Engineer: The target is a eukaryotic thioredoxin, and the site mixes an exposed tryptophan and other nonpolar groups with acids, arginines and bare loop backbone. How does a helical minibinder cover the greasy parts while satisfying the polar ones?

Target: MWQRITITMGGSVVYIKSEEQFNEIIGAGKPVVIDFTATWCGPCQRIAPFFEELSTKYPSVTFVKVDVDEMDTISGNCGVRCMPTFLVYKDGKAQADGRLEGASPDALEELVKKFA

Starting binder: DVEEAFEDFKRARRKLILAQSYLREVEKEIQSGGSSRRYLAELRRAKAQVAKLEAKLRKAMRRLREAIEQEKRRRQ

The two are predicted to dock like this:
Amino acid sequence: MWQRITITMGGSVVYIKSEEQFNEIIGAGKPVVIDFTATWCGPCQRIAPFFEELSTKYPSVTFVKVDVDEMDTISGNCGVRCMPTFLVYKDGKAQADGRLEGASPDALEELVKKFA
Amino acid sequence: DVEEAFEDFKRARRKLILAQSYLREVEKEIQSGGSSRRYLAELRRAKAQVAKLEAKLRKAMRRLREAIEQEKRRRQ
């Protein structure tokens, strides 16, 4: 008996499962856009397909998702106070003009373009 | 101990802040897109989540106060 392998059909978004993984990614040299999200957050879920679409459109940027319940320490250290929040990192540093709060698709694409 | 209770309190506070932000974002979606039964049900759930986390924060505050009082009596 053989089984069809089901592969996620979205873009190249990385889901963070550990602090070590997070630190490795933000230090890897490419700009990183982080989506701070939660399963219970409807607005977060509604913008998620667009975030996936952007990951395909801007391959020079690493797209990352952090679940605030699974990774409370990361979200806390990043000062996340809004759902959703998007942050940009480059060379291990949070970018001063790289923060977006709320689920605006147009604002999110403008954020990504700025650092692409 | 007091340090542990304080960390638990800070975490409960962060969770409440995030839930309150989620509620505001749902409210914003309703205002800009008009009301629907799905969005109104989500609003009700968001309000319930805030209330739940408010209760958890009150519990964490009580535990912190109790830890502080126990530490004071231990030092006497």

Analyst: Every structure and binding effect here is a computational prediction, not a measurement. At the start, the binder's first helix lays L18 against target V68, V80 and M83, and Y22 against target W40, C41 and P43. Its second helix reaches target W40 and R46.

Engineer: The first trial makes the binder swaps E25→Q, E29→R and E42→D. Is that a stronger or a weaker candidate?

Analyst: Stronger, the predictions say, and it becomes the current lead. In the first helix, E25 lay by target P43 and G102 and hydrogen-bonded to the A103 backbone. Q25 instead touches target C82 and bonds to the M83 backbone, a plausible job for a neutral amide. R29 gives up a salt bridge to target R46, while D42 in the second helix keeps one. Binder K15 also gains target D69 and D72. No single swap can take the credit.

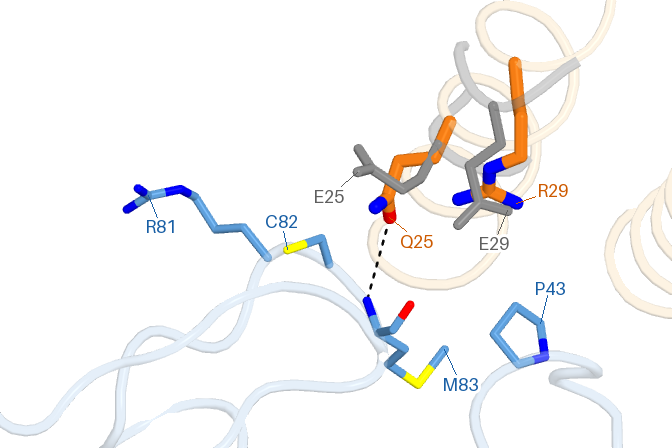
E25→Q and E29→R near target P43, C82 and M83, with the old binder laid onto the new pose, old side chains gray, new ones orange and target residues blue. Here and below, any dashes link polar atoms that lie close in one sampled model; some don't hold up in repeat predictions, and the text doesn't count them.

Engineer: How does predicted affinity change with R11→M, L18→R and D42→A?

Analyst: It falls sharply, and the variant has no reliable placement on the target. The lead's R11 and D42 form salt bridges with target D72 and R46, which neither replacement can make. Arginine at 18 would also push a charge into a largely nonpolar patch beside target R81. Any of these could contribute.

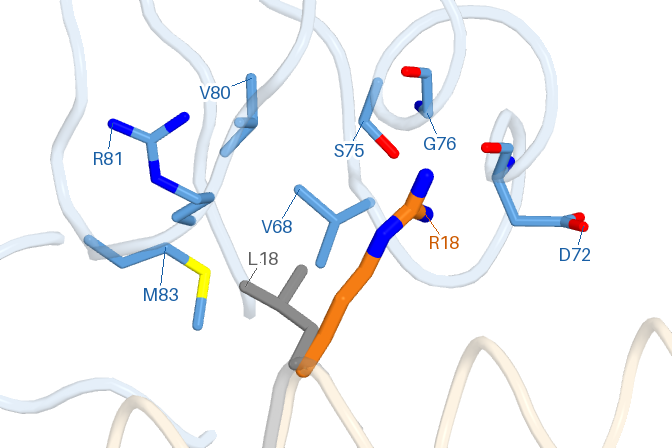
L18→R, laid onto the earlier design's pose, near target V68, V80, R81 and M83.

Engineer: Does Q25→L improve the fit at the interface?

Analyst: No, predicted binding worsens. Q25 touches target C82 and bonds to the M83 backbone, whereas leucine holds no lasting contact. Binder L18 also trades target V80 for C82, and Y22 loses M83. I infer that this spot needs a hydrogen-bonding partner more than extra grease.

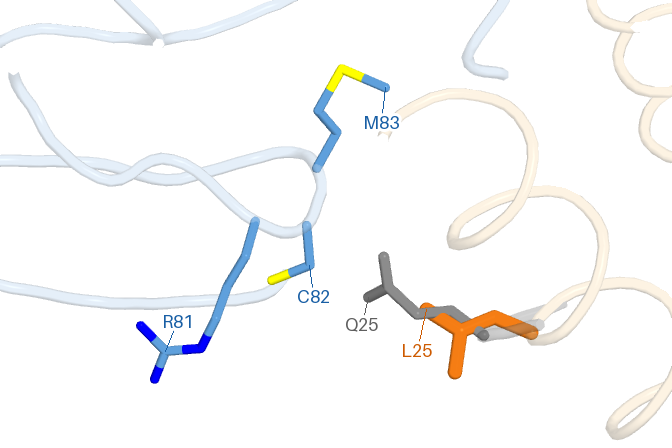
Q25→L beside target R81, C82 and M83.

Engineer: I'm tempted to drop L53→K from the panel. Would I miss a better binder?

Analyst: Yes, it is predicted to bind better and becomes the current lead. L53, in the second helix, had no steady partner on the target. Lysine's long, positive side chain reaches target D69, and that new salt bridge probably explains the gain, despite binder A19 losing touch with target W40.

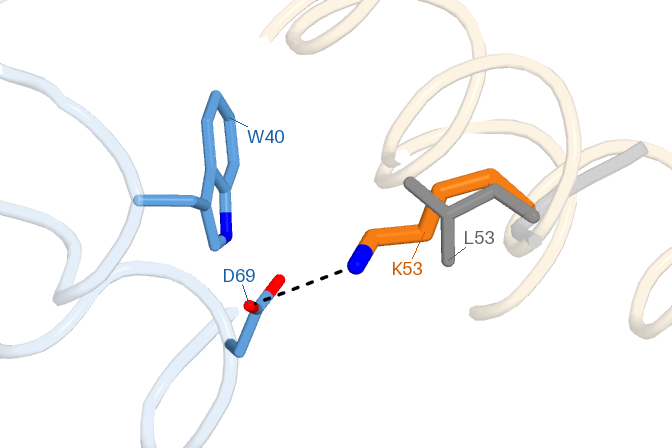
L53→K near target W40 and D69.

Engineer: Would K15→R, R29→L and K53→P together make a stronger or a weaker candidate?

Analyst: Much weaker, by prediction. K15 engaged target D69 and D72, while R15 pairs with D69 and leans on W40. L29 loses a marginal contact with target P43. P53 forfeits the lysine's bridge to D69, and proline tends to disrupt helices, so it is my main suspect, though it isn't isolated. The lead stands.

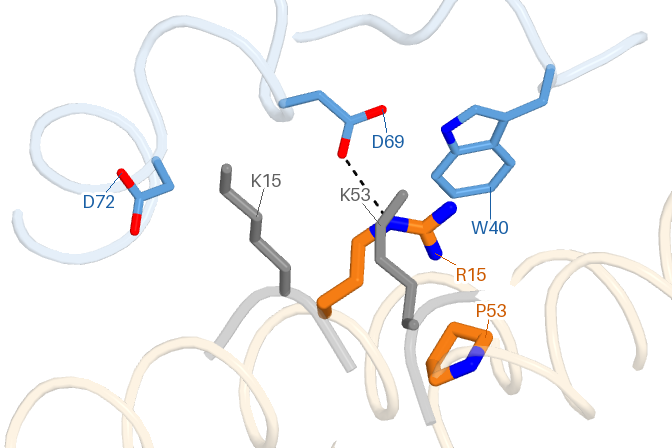
K15→R and K53→P near target W40, D69 and D72.

Engineer: What does A55→R do to predicted affinity?

Analyst: It holds steady, and the swap isn't kept. Neither residue at this second-helix position makes sustained contact with the target, so the added charge apparently has nothing to pair with.

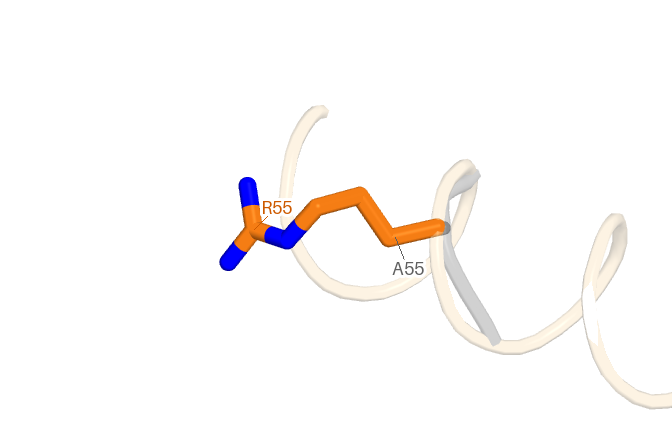
A55→R, with no target residue close enough to be drawn.

Engineer: Does Q49→N make the surfaces more complementary?

Analyst: No, computed binding is about the same, so the lead keeps Q49. Both amides rest against target W40 from the second helix and hydrogen-bond to it. Being one carbon shorter seems to cost nothing.

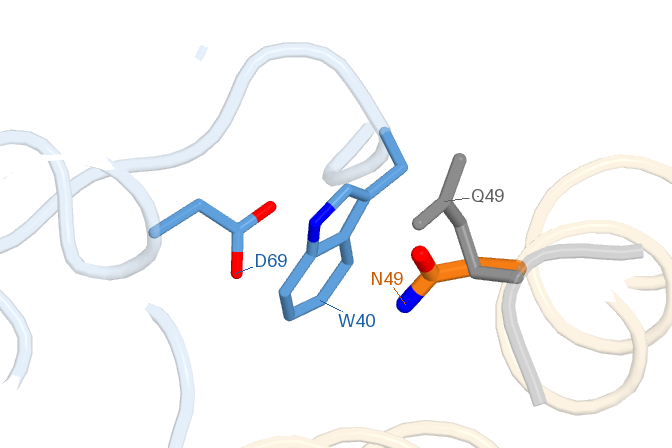
Q49→N near target W40 and D69.

Engineer: Suppose I skip the trial with R14→E, Y22→H, Q25→D and R45→E. Is a better binder lost?

Analyst: No, drop it; predicted binding declines. E14 loses arginine's salt bridge and backbone bond to target D72. The smaller H22 keeps target W40, C41 and M83, but loses P43 and the bond to the G42 backbone. D25 only grazes target C82 and no longer bonds to M83. E45 removes a positive charge near target R46 and touches W40, but any benefit seems outweighed by the combined losses.

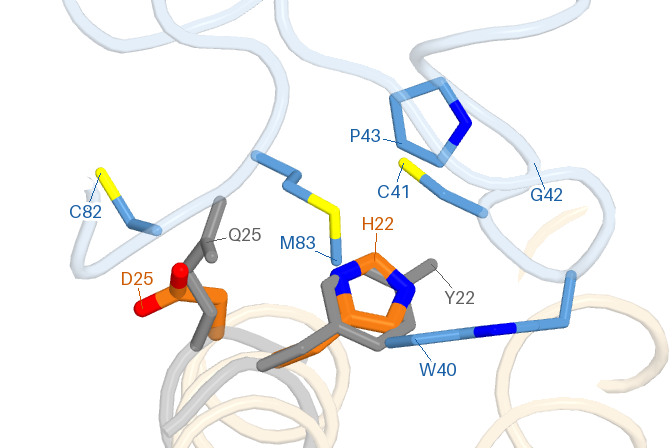
Y22→H and Q25→D near target W40, C41, G42, P43, C82 and M83.

Engineer: Next come L18→I, Y22→R, R29→V and D42→Y. Stronger or weaker?

Analyst: Far weaker in the predictions, with no trustworthy bound arrangement. The swaps reshape the leucine by target V68 and M83, replace the ring against W40 and P43 with a flexible cation, and remove the acid paired with R46. R29 had only brushed target P43. Losing the ring is a plausible cause, but the effects can't be separated.

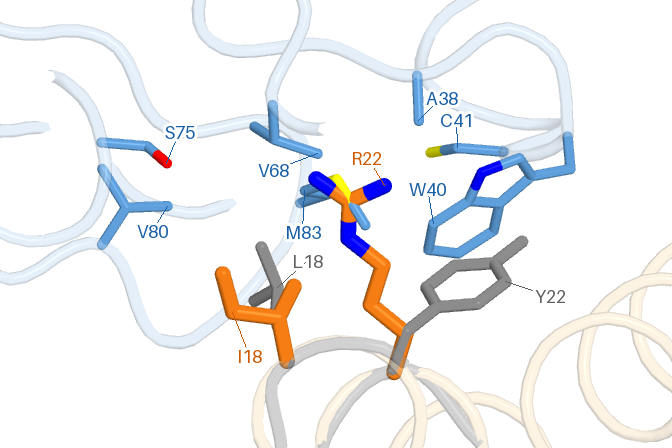
L18→I and Y22→R, laid onto the earlier design's pose, near target W40, C41, V68 and M83.

Engineer: Describe the predicted affinity after K15→I, L18→V, R38→D and R45→Y.

Analyst: It stays about level, and the lead is unchanged. I15 gives up lysine's polar bonds to target D69 and D72. V18 keeps target V68 and M83 but no longer reaches V80 or R81. In the second helix, D38 and Y45 remove two positive charges near target R46, and binder R14 gains a bond to target T73. Gains may offset losses, but a smaller nonpolar residue at 18 seems tolerable in this company.

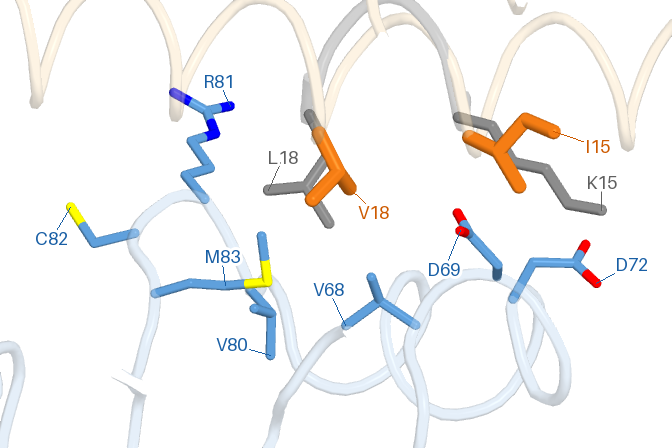
L18→V and K15→I near target V68, D69, D72, V80 and M83.

Engineer: Does K15→R alone improve the interface?

Analyst: No, modelled binding is essentially unchanged, and lysine stays. Arginine preserves both the bond to the target D69 backbone and the salt bridge with D72. That points further toward the other swaps in the earlier proline trial.

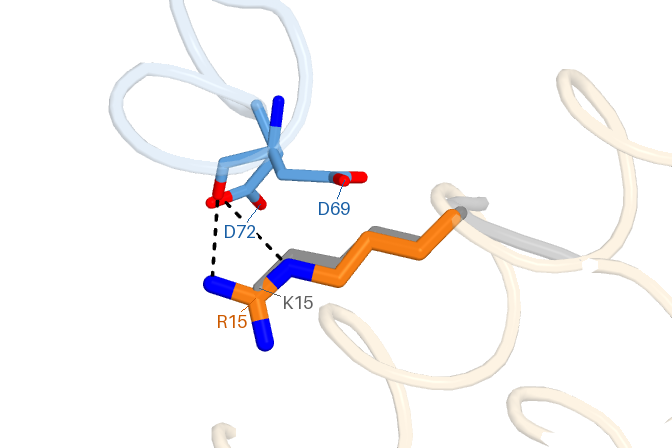
K15→R beside target D69 and D72.

Engineer: If I leave out R14→N, do I pass over a better binder?

Analyst: No, it is expected to bind about the same and isn't adopted. R14 has a salt bridge and a backbone bond to target D72, and asparagine keeps neither. The contacts don't explain why that costs so little, though binder R11 and K15 also serve that acid and may cover for it.

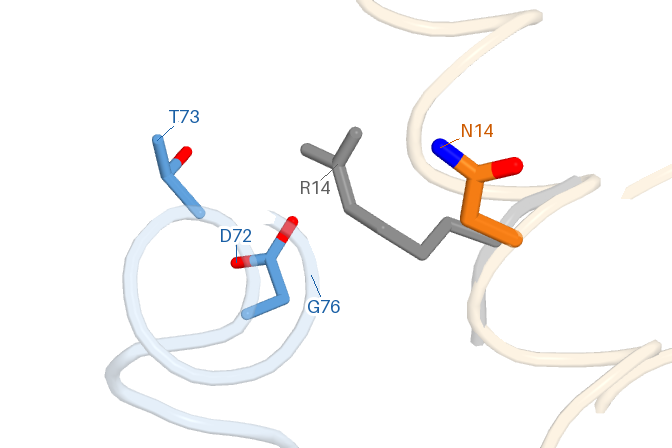
R14→N near target D72, T73 and G76.

Engineer: Is a variant with R11→S, S21→L, R44→E and Q49→N a stronger or a weaker candidate?

Analyst: Stronger, by prediction, and all four swaps enter the current lead. S11 replaces a salt bridge to target D72 with a hydrogen bond. L21 trades serine's bond to the target R81 backbone for contact with that residue, perhaps along its nonpolar stem. Position 44 has no steady target contact either way. N49 stays against target W40 but lacks the hydrogen bond. Since Q49→N alone was neutral, the other swaps probably matter, but none is isolated.

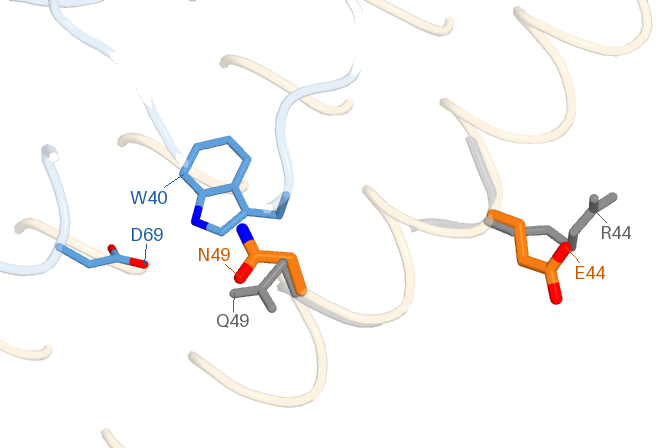
Q49→N and R44→E, shown with target W40 and D69.

Engineer: Where does R38→E take predicted affinity?

Analyst: It barely moves, so R38 stays. That arginine lies against target R46, like charge beside like, and glutamate turns the contact into a salt bridge. The contacts suggest a gain that doesn't appear, possibly because binder D42 already pairs with R46.

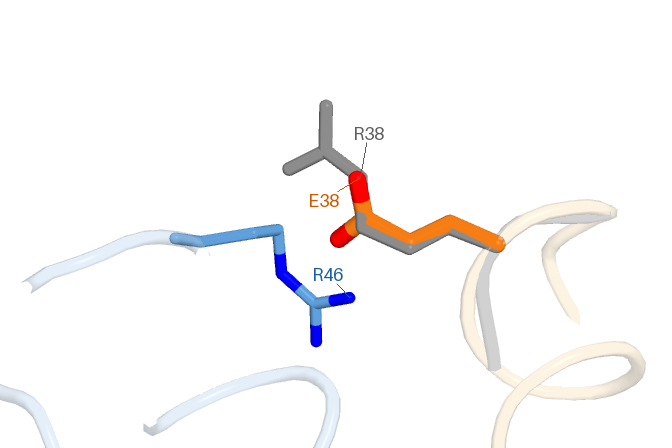
R38→E beside target R46.

Engineer: Do K15→R, Q25→H and N49→S improve complementarity?

Analyst: No, predicted binding worsens greatly, and no dependable pose emerges. In the lead, these positions meet target D69 and D72, the M83 backbone, and W40, respectively. K15→R was harmless in the previous lead, so suspicion falls on the other two. Histidine's rigid ring may be unable to reproduce glutamine's backbone bond.

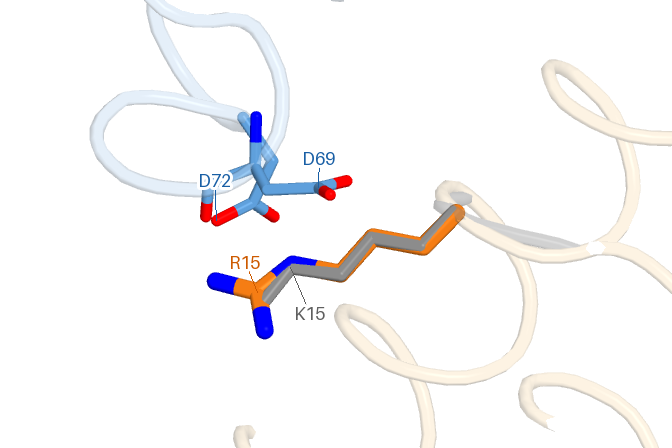
K15→R, laid onto the earlier design's pose, near target D69 and D72.

Engineer: Would dropping N49→S on its own mean missing a better binder?

Analyst: No, its predicted binding is about equal, and the lead keeps N49. Serine still touches target W40, and binder A19 gains contact there too. This leaves Q25→H the likeliest culprit in the preceding trial, although the combination could be responsible.

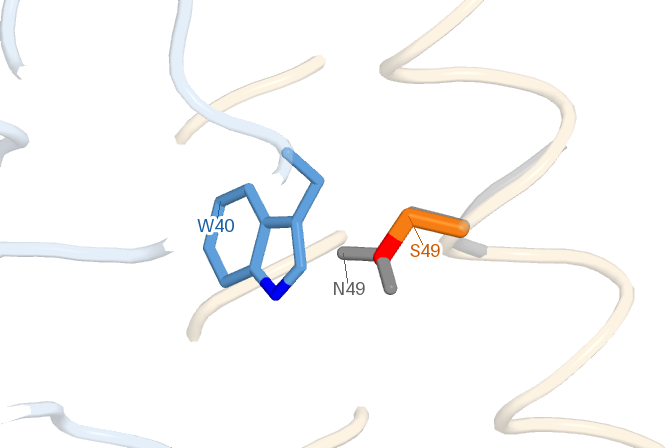
N49→S beside target W40.

Engineer: Which design is best overall?

Analyst: The current lead, carrying R11→S, S21→L, E25→Q, E29→R, E42→D, R44→E, Q49→N and L53→K. It is predicted to bind far better than the start, with a confidently modelled interface.

Final binder: DVEEAFEDFKSARRKLILAQLYLRQVEKRIQSGGSSRRYLADLERAKANVAKKEAKLRKAMRRLREAIEQEKRRRQ

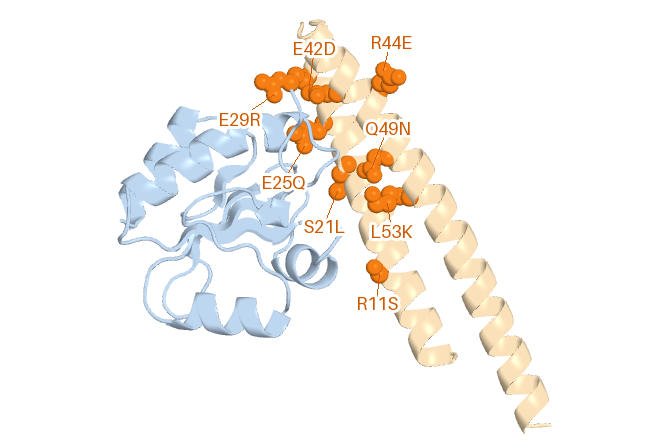
The whole final complex, with the target pale blue, the binder pale orange and side chains that differ from the start as orange spheres.

Engineer: So what does this target want from a binder?

Analyst: The predictions favor a nonpolar center on the first helix: leucine at 18 against target V68, V80 and M83, and tyrosine at 22 against W40, C41 and P43. Beside them, they favor glutamine at 25 for the target M83 backbone and, on the second helix, lysine at 53 for target D69. Those two have the clearest support from single swaps.

Around that center, the favored design has an acid at 42 for target R46, leucine at 21 against R81, and polar or positive side chains at 11, 14 and 15 facing D72. Positions 14, 15, 38, 49 and 55 each accept a swap with little predicted effect.

Avoid leucine at 25. On the weaker evidence of combined swaps, also avoid histidine or aspartate there, arginine at 18, losing the tyrosine at 22 or the acid at 42, and proline at 53.